Client: Which surface of human Mucin-6 (MUC6) does this minibinder cover?

Target: GHCSLEGGSFVTTFDARPYRFHGTCTYILLQSPQLPEDGALMAVYDKSGVSHSETSLVAVVYLSRQDKIVISQDEVVTNNGEAKWLPYKTRNITVFRQTSTHLQMATSFGLELVVQLRPIFQAYVTVGPQFRGQTRGLCGNFNGDTTDDFTTSMGIAEGTASLFVDSWRAGNCPAALERETDPCS

Starting binder: SEEEKIKEIREEVKKLIYESNKLLEEAQKAGDVQAVKMLFNAIWLLLEALKTGDPEKISEALLELSEALIEVAEKRGDPEAVELLLEAQELLRKALKTGDPELIKEAIKLIKEAAELLG

A model of the two together, with the target as the first chain:
Amino acid sequence: GHCSLEGGSFVTTFDARPYRFHGTCTYILLQSPQLPEDGALMAVYDKSGVSHSETSLVAVVYLSRQDKIVISQDEVVTNNGEAKWLPYKTRNITVFRQTSTHLQMATSFGLELVVQLRPIFQAYVTVGPQFRGQTRGLCGNFNGDTTDDFTTSMGIAEGTASLFVDSWRAGNCPAALERETDPCS
Amino acid sequence: SEEEKIKEIREEVKKLIYESNKLLEEAQKAGDVQAVKMLFNAIWLLLEALKTGDPEKISEALLELSEALIEVAEKRGDPEAVELLLEAQELLRKALKTGDPELIKEAIKLIKEAAELLG
């Protein structure tokens, strides 16, 4: 299964459903019982231009009970707040430079993350077949059906990306509805 | 009957999911990323368990919810809520060993009391 985070906040789910959203928050990309130690992959978005509708990916975070691995647009990799030299290895995770412009996080539990640092900060998430039907978050539920990929954190299938994305917020940030009604955006 | 007991448990779980969503919203507003992550997972497991109504799955999901709420309670410095949640976990482990649905109902009551203290 493949999920991509590209350009001006474009996302393509594990079921190939594309969408765009406008947000400045930390969001849950992927949770699954297949991720050990209550692991989650998260994406951080921030304003990238003069309007609220111009947002872009600035970091990807893998958070578990033991690790908080951050890969940010400043090309620094940290774990639990400490900068790490690459290649960086834990028991189940290896982070290394794939090319001069790409970093890769490989894991023993079927999750792979490739981060393009330049020219634009983008991320590509790959999960093994054991994740089929067992994912939630911005990358969707990986069940082969695009009609329910906008399933919220409360299990409600939404028709709009903004309500879906707002439900997966993991930080102190305004809801998309509040941003859309701002006359200065 | 046992069917009626499971039906009652399912209704109480639905109410607990609703209460847990309130704590999730508070964790989001506080920027408590770890609590949000744990509550998302616990609510997901409860929703999955309700699809089958399997009391073992419900008990396992309630153990995960209790763990998430312990994280919230410890961060807020609420030892009374922690104590209730630890007691609920003990009841749930016994329910898994014995198959006694009354232990699940008792655990849900303790979890709801803890959630009220935290809300």

Consultant: It starts on a patch of strands and loops, mainly using helix 2. Binder Val33 touches target Met42 and Ala170, binder Lys37 forms a salt bridge with target Asp38, and binder Phe40 and Trp44 add aromatic packing. All structures and binding outcomes here are computed, not measured. Each trial is compared with the baseline, the best design so far.

Client: What does Q34V do in helix 2?

Consultant: It probably lowers predicted affinity. Binder Gln34 only grazes target Leu63, Ser64 and Arg65, and the valine variant cannot be placed reliably, so contacts offer no explanation.

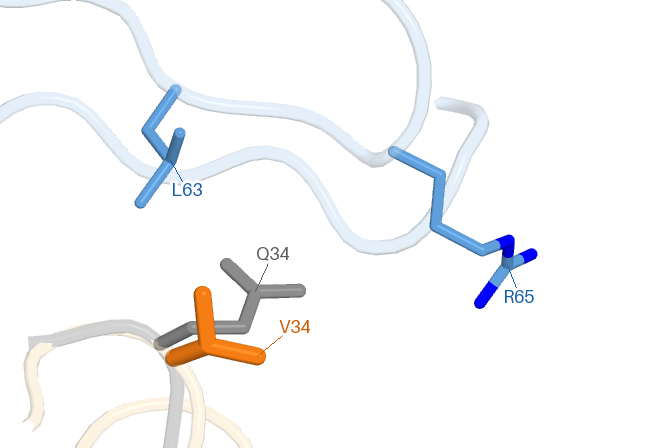
Q34V near target Leu63 and Arg65, with the old side chain gray, the new one orange and target residues blue. Here and below, any dashes link polar atoms that lie close in one sampled model; the text follows the consensus of the predictions, so the two can differ.

Client: And V33Q, next door?

Consultant: That mutation is predicted to be neutral, so the baseline stays. Glutamine keeps target Met42 and trades Ala170 for a hydrogen bond to Lys68. Gains at binder Gln34 and Lys37 may offset lost packing at Trp44.

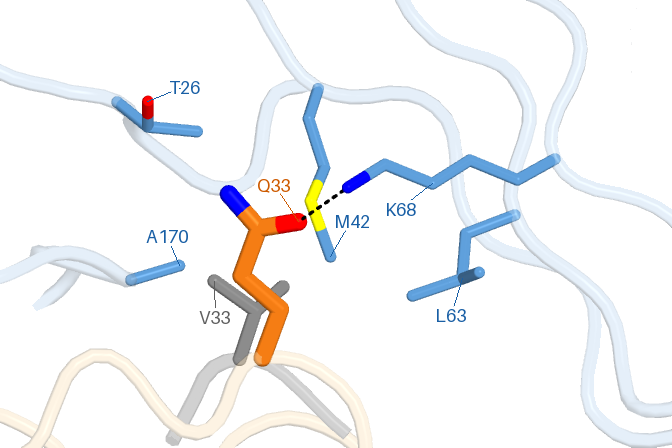
V33Q with target Thr26, Met42, Leu63, Lys68 and Ala170.

Client: How about V33M?

Consultant: Computed binding goes up sharply, making this the baseline. The binder adopts a different pose, with Met33 against target Asp38, Leu63, Ser64 and Arg65. A long, flexible, nonpolar side chain may fit there better than short valine or polar glutamine.

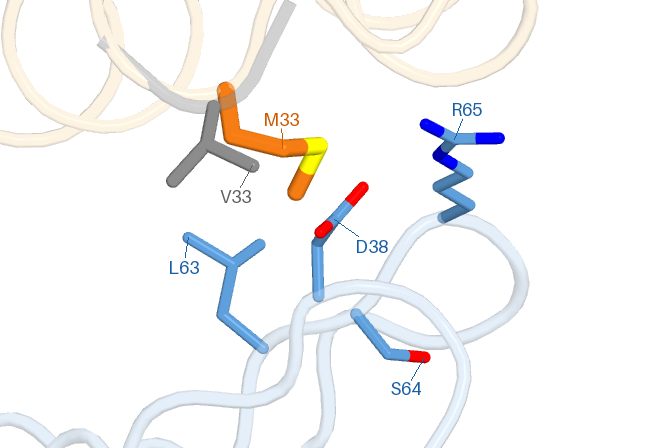
V33M with target Asp38, Leu63, Ser64 and Arg65, the old binder overlaid on the new pose.

Client: What happens with K37L, one turn along?

Consultant: Predicted affinity falls steeply. In the baseline, binder Lys37 lies against target Ile28, Met42 and Leu63, presumably using its hydrocarbon stem. Leucine, in an altered pose, touches target Ala40 and Leu63, and its backbone hydrogen-bonds to Gln31. Its branched shape may lack the necessary reach.

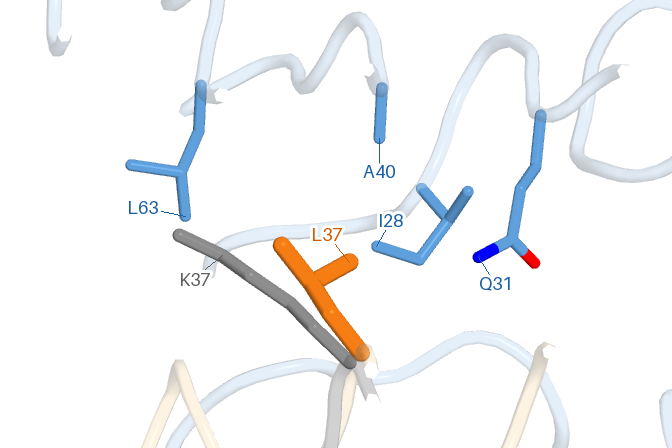
K37L with target Ile28, Gln31, Ala40 and Leu63, the old binder overlaid on the new pose.

Client: And K37A?

Consultant: It is predicted to impair binding. The pose changes, and lysine's packing gives way to just a backbone hydrogen bond with target Gln31. This also suggests that length matters.

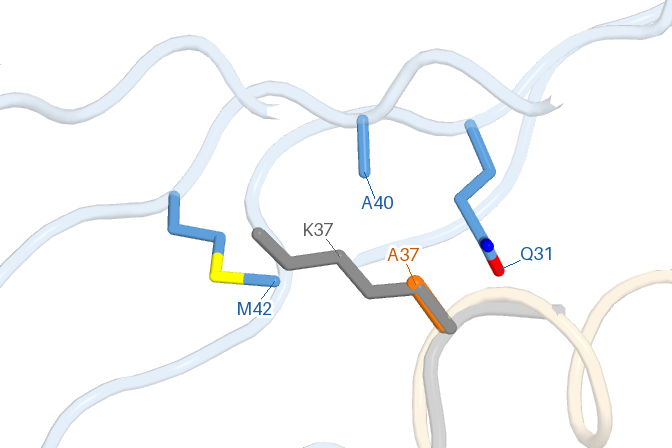
K37A with target Gln31, Ala40 and Met42, the old binder overlaid on the new pose.

Client: What about E60Y, in helix 3?

Consultant: It is predicted to be beneficial and joins V33M in the baseline. Binder Glu60 has no lasting contact, whereas tyrosine rests on target Pro174. Aromatic rings pair well with proline, which plausibly explains the gain.

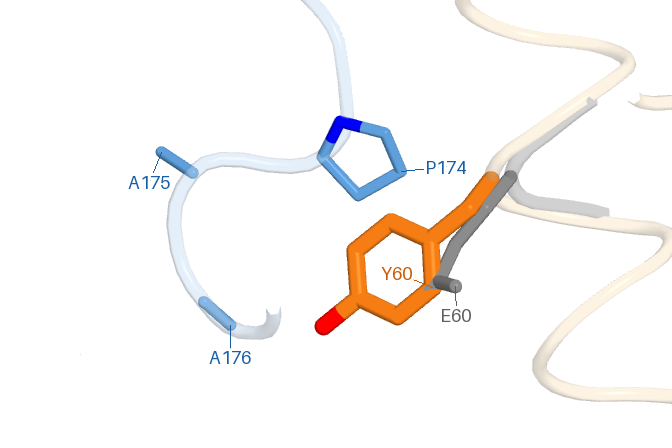
E60Y with target Pro174, Ala175 and Ala176.

Client: How does E25S fare in helix 1?

Consultant: Computed binding goes down markedly. Binder Glu25 merely brushes target Asn80, and the serine variant has no dependable pose. So faint a contact does not explain the loss.

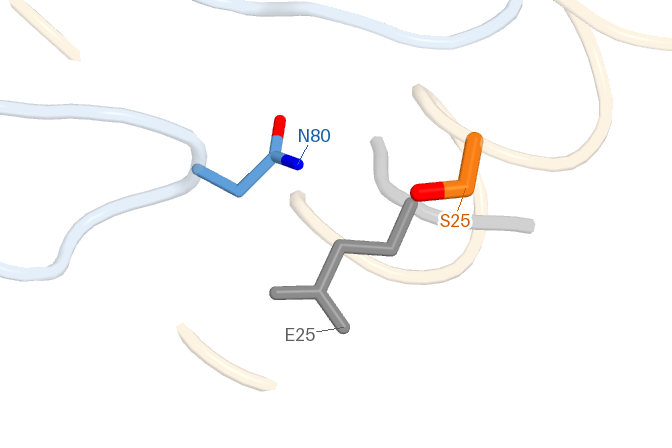
E25S near target Asn80.

Client: What does E64K do in helix 3?

Consultant: It is predicted to destabilize the complex greatly. Binder Glu64 nestles against target Asn172 and Cys173, hydrogen-bonding to their backbone; with lysine, the binder's placement becomes uncertain. Lysine's side chain cannot accept hydrogen bonds, but the long, positive group it introduces may matter more.

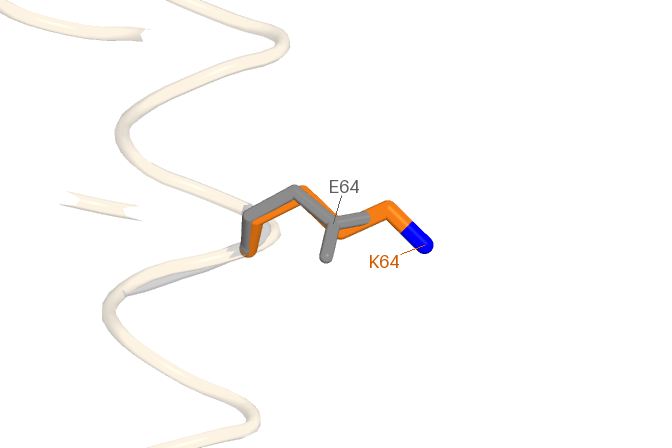
E64K, the old binder overlaid on the new pose, with no target residue close enough to draw.

Client: And E64N?

Consultant: Predicted affinity falls. Asparagine keeps a hydrogen bond to the backbone of target Asn172, but loses the Cys173 bond and glutamate's packing, perhaps being too short and polar. Binder Tyr60 and Glu67 gain contacts, while Met33 and Lys37 lose some.

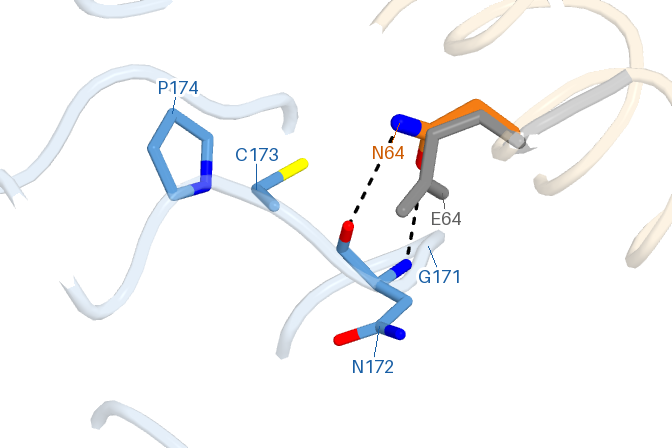
E64N with target Gly171, Asn172, Cys173 and Pro174.

Client: And E64V?

Consultant: Predicted affinity rises slightly, and the mutation is carried forward. Valine gives up glutamate's hydrogen bonds but still touches target Asn172. Binder Asn41 and Glu67 gain hydrogen bonds to that residue, so neighbors may take over the polar work while valine supplies compact packing.

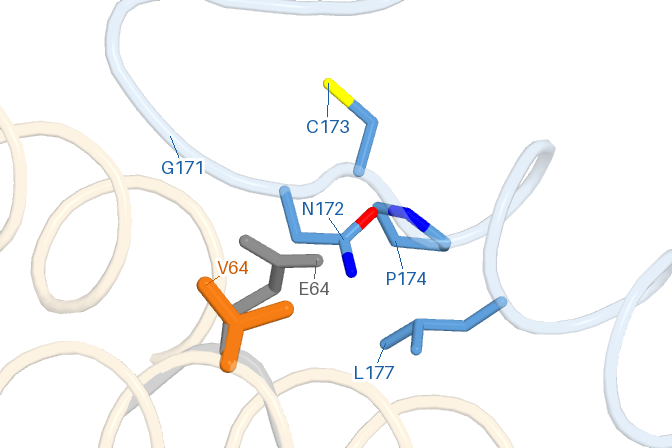
E64V with target Gly171, Asn172, Cys173, Pro174 and Leu177.

Client: What comes of G31Q, in a binder loop?

Consultant: It is predicted to be strongly deleterious. Glycine hardly reaches target Arg65, whereas glutamine packs and hydrogen-bonds there. However, binder Gln28 loses its contacts with target Arg65 and Asp67, and binder Lys57 approaches the like-charged target Lys47. The new contact may displace more valuable ones.

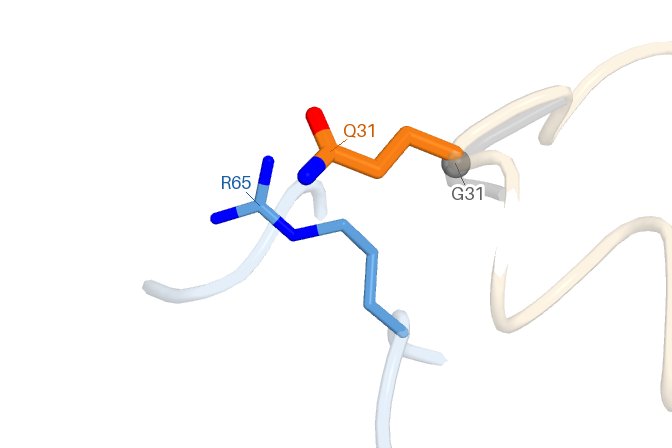
G31Q beside target Arg65.

Client: How does the N41H trial go, in helix 2?

Consultant: Computed binding goes down. Like asparagine, histidine hydrogen-bonds to target Thr26 and the Asn172 backbone, and it adds contact with Ala170. Binder Tyr60 gains contacts too, but Leu24, Lys37 and Phe40 each lose some packing. The bulkier ring may nudge the interface out of register.

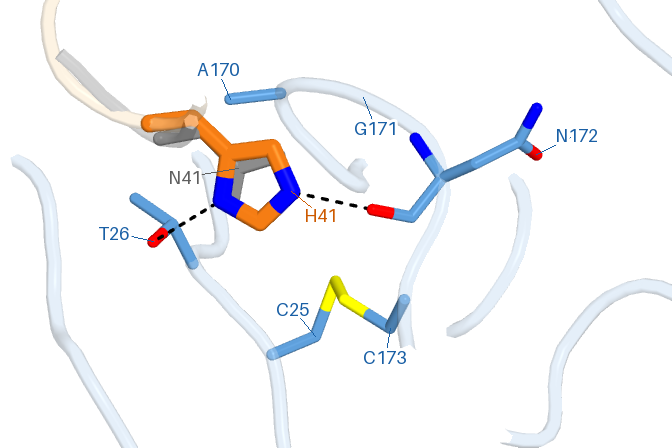
N41H with target Cys25, Thr26 and Ala170 through Cys173.

Client: What about Q28M, in helix 1?

Consultant: It is predicted to impair binding. Binder Gln28 hydrogen-bonds to the backbone of target Ser64 and Asp67 and leans on Arg65. Methionine touches target Asp67 and Lys68 without those bonds, a likely cost. Binder Glu56 also nears target Glu178, another negative charge.

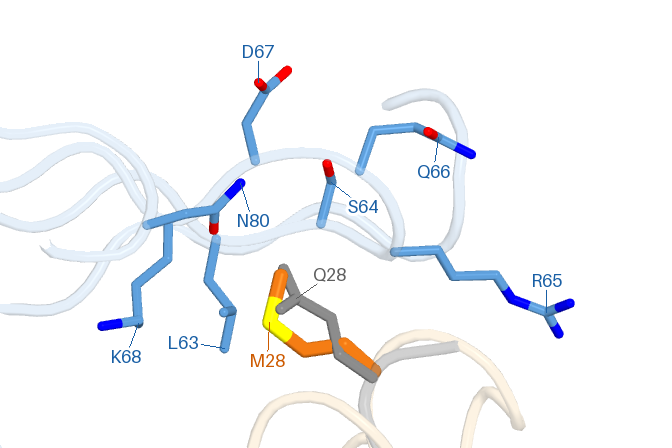
Q28M with target Leu63 through Lys68 and Asn80.

Client: And Q28K?

Consultant: Predicted affinity falls a long way. In a different pose, lysine leaves glutamine's partners for target Arg169 through Asn172, making hydrogen bonds but sitting near the arginine's positive charge. Both replacements suggest that the amide anchors the binder to the target's Ser64–Asp67 loop.

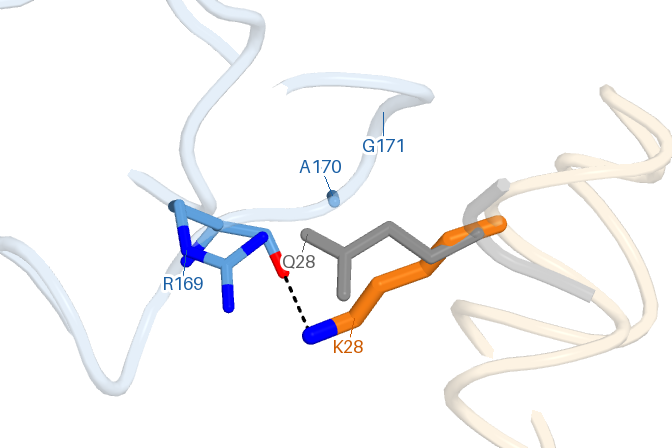
Q28K with target Arg169, Ala170 and Gly171, the old binder overlaid on the new pose.

Client: Which design ranks best overall?

Consultant: The one carrying V33M, E60Y and E64V. Its computed binding is far better than the starting binder's, and its interface is confidently predicted.

Sequence: SEEEKIKEIREEVKKLIYESNKLLEEAQKAGDMQAVKMLFNAIWLLLEALKTGDPEKISYALLVLSEALIEVAEKRGDPEAVELLLEAQELLRKALKTGDPELIKEAIKLIKEAAELLG

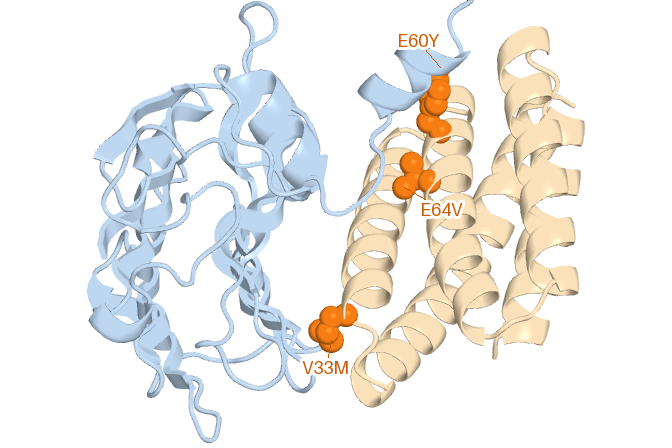
The whole final complex, target pale blue and binder pale orange, with side chains that differ from the start as orange spheres.

Client: So what does this target want from a binder?

Consultant: The predictions favor nonpolar packing across its strands, flanked by hydrogen bonds to its loops. On binder helix 2, that means flexible Met33 and long Lys37 around target Leu63, with compact, polar Asn41 at target Thr26. Binder Phe40 and Trp44 also cover the strands, though no trial tests them.

At one edge, the predictions favor binder Gln28 for bonding to the target backbone, with glycine kept at binder position 31. At the other, they favor aromatic binder Tyr60, which ends up against target Leu177 and Glu178 and hydrogen-bonds to Thr181, and, slightly, binder Val64 beside target Asn172.

In the binder, they argue against shortening Lys37, placing lysine at 28 or 64, swapping Glu25 for serine, and adding bulk at 31 or 41 that gains local contacts while disturbing others.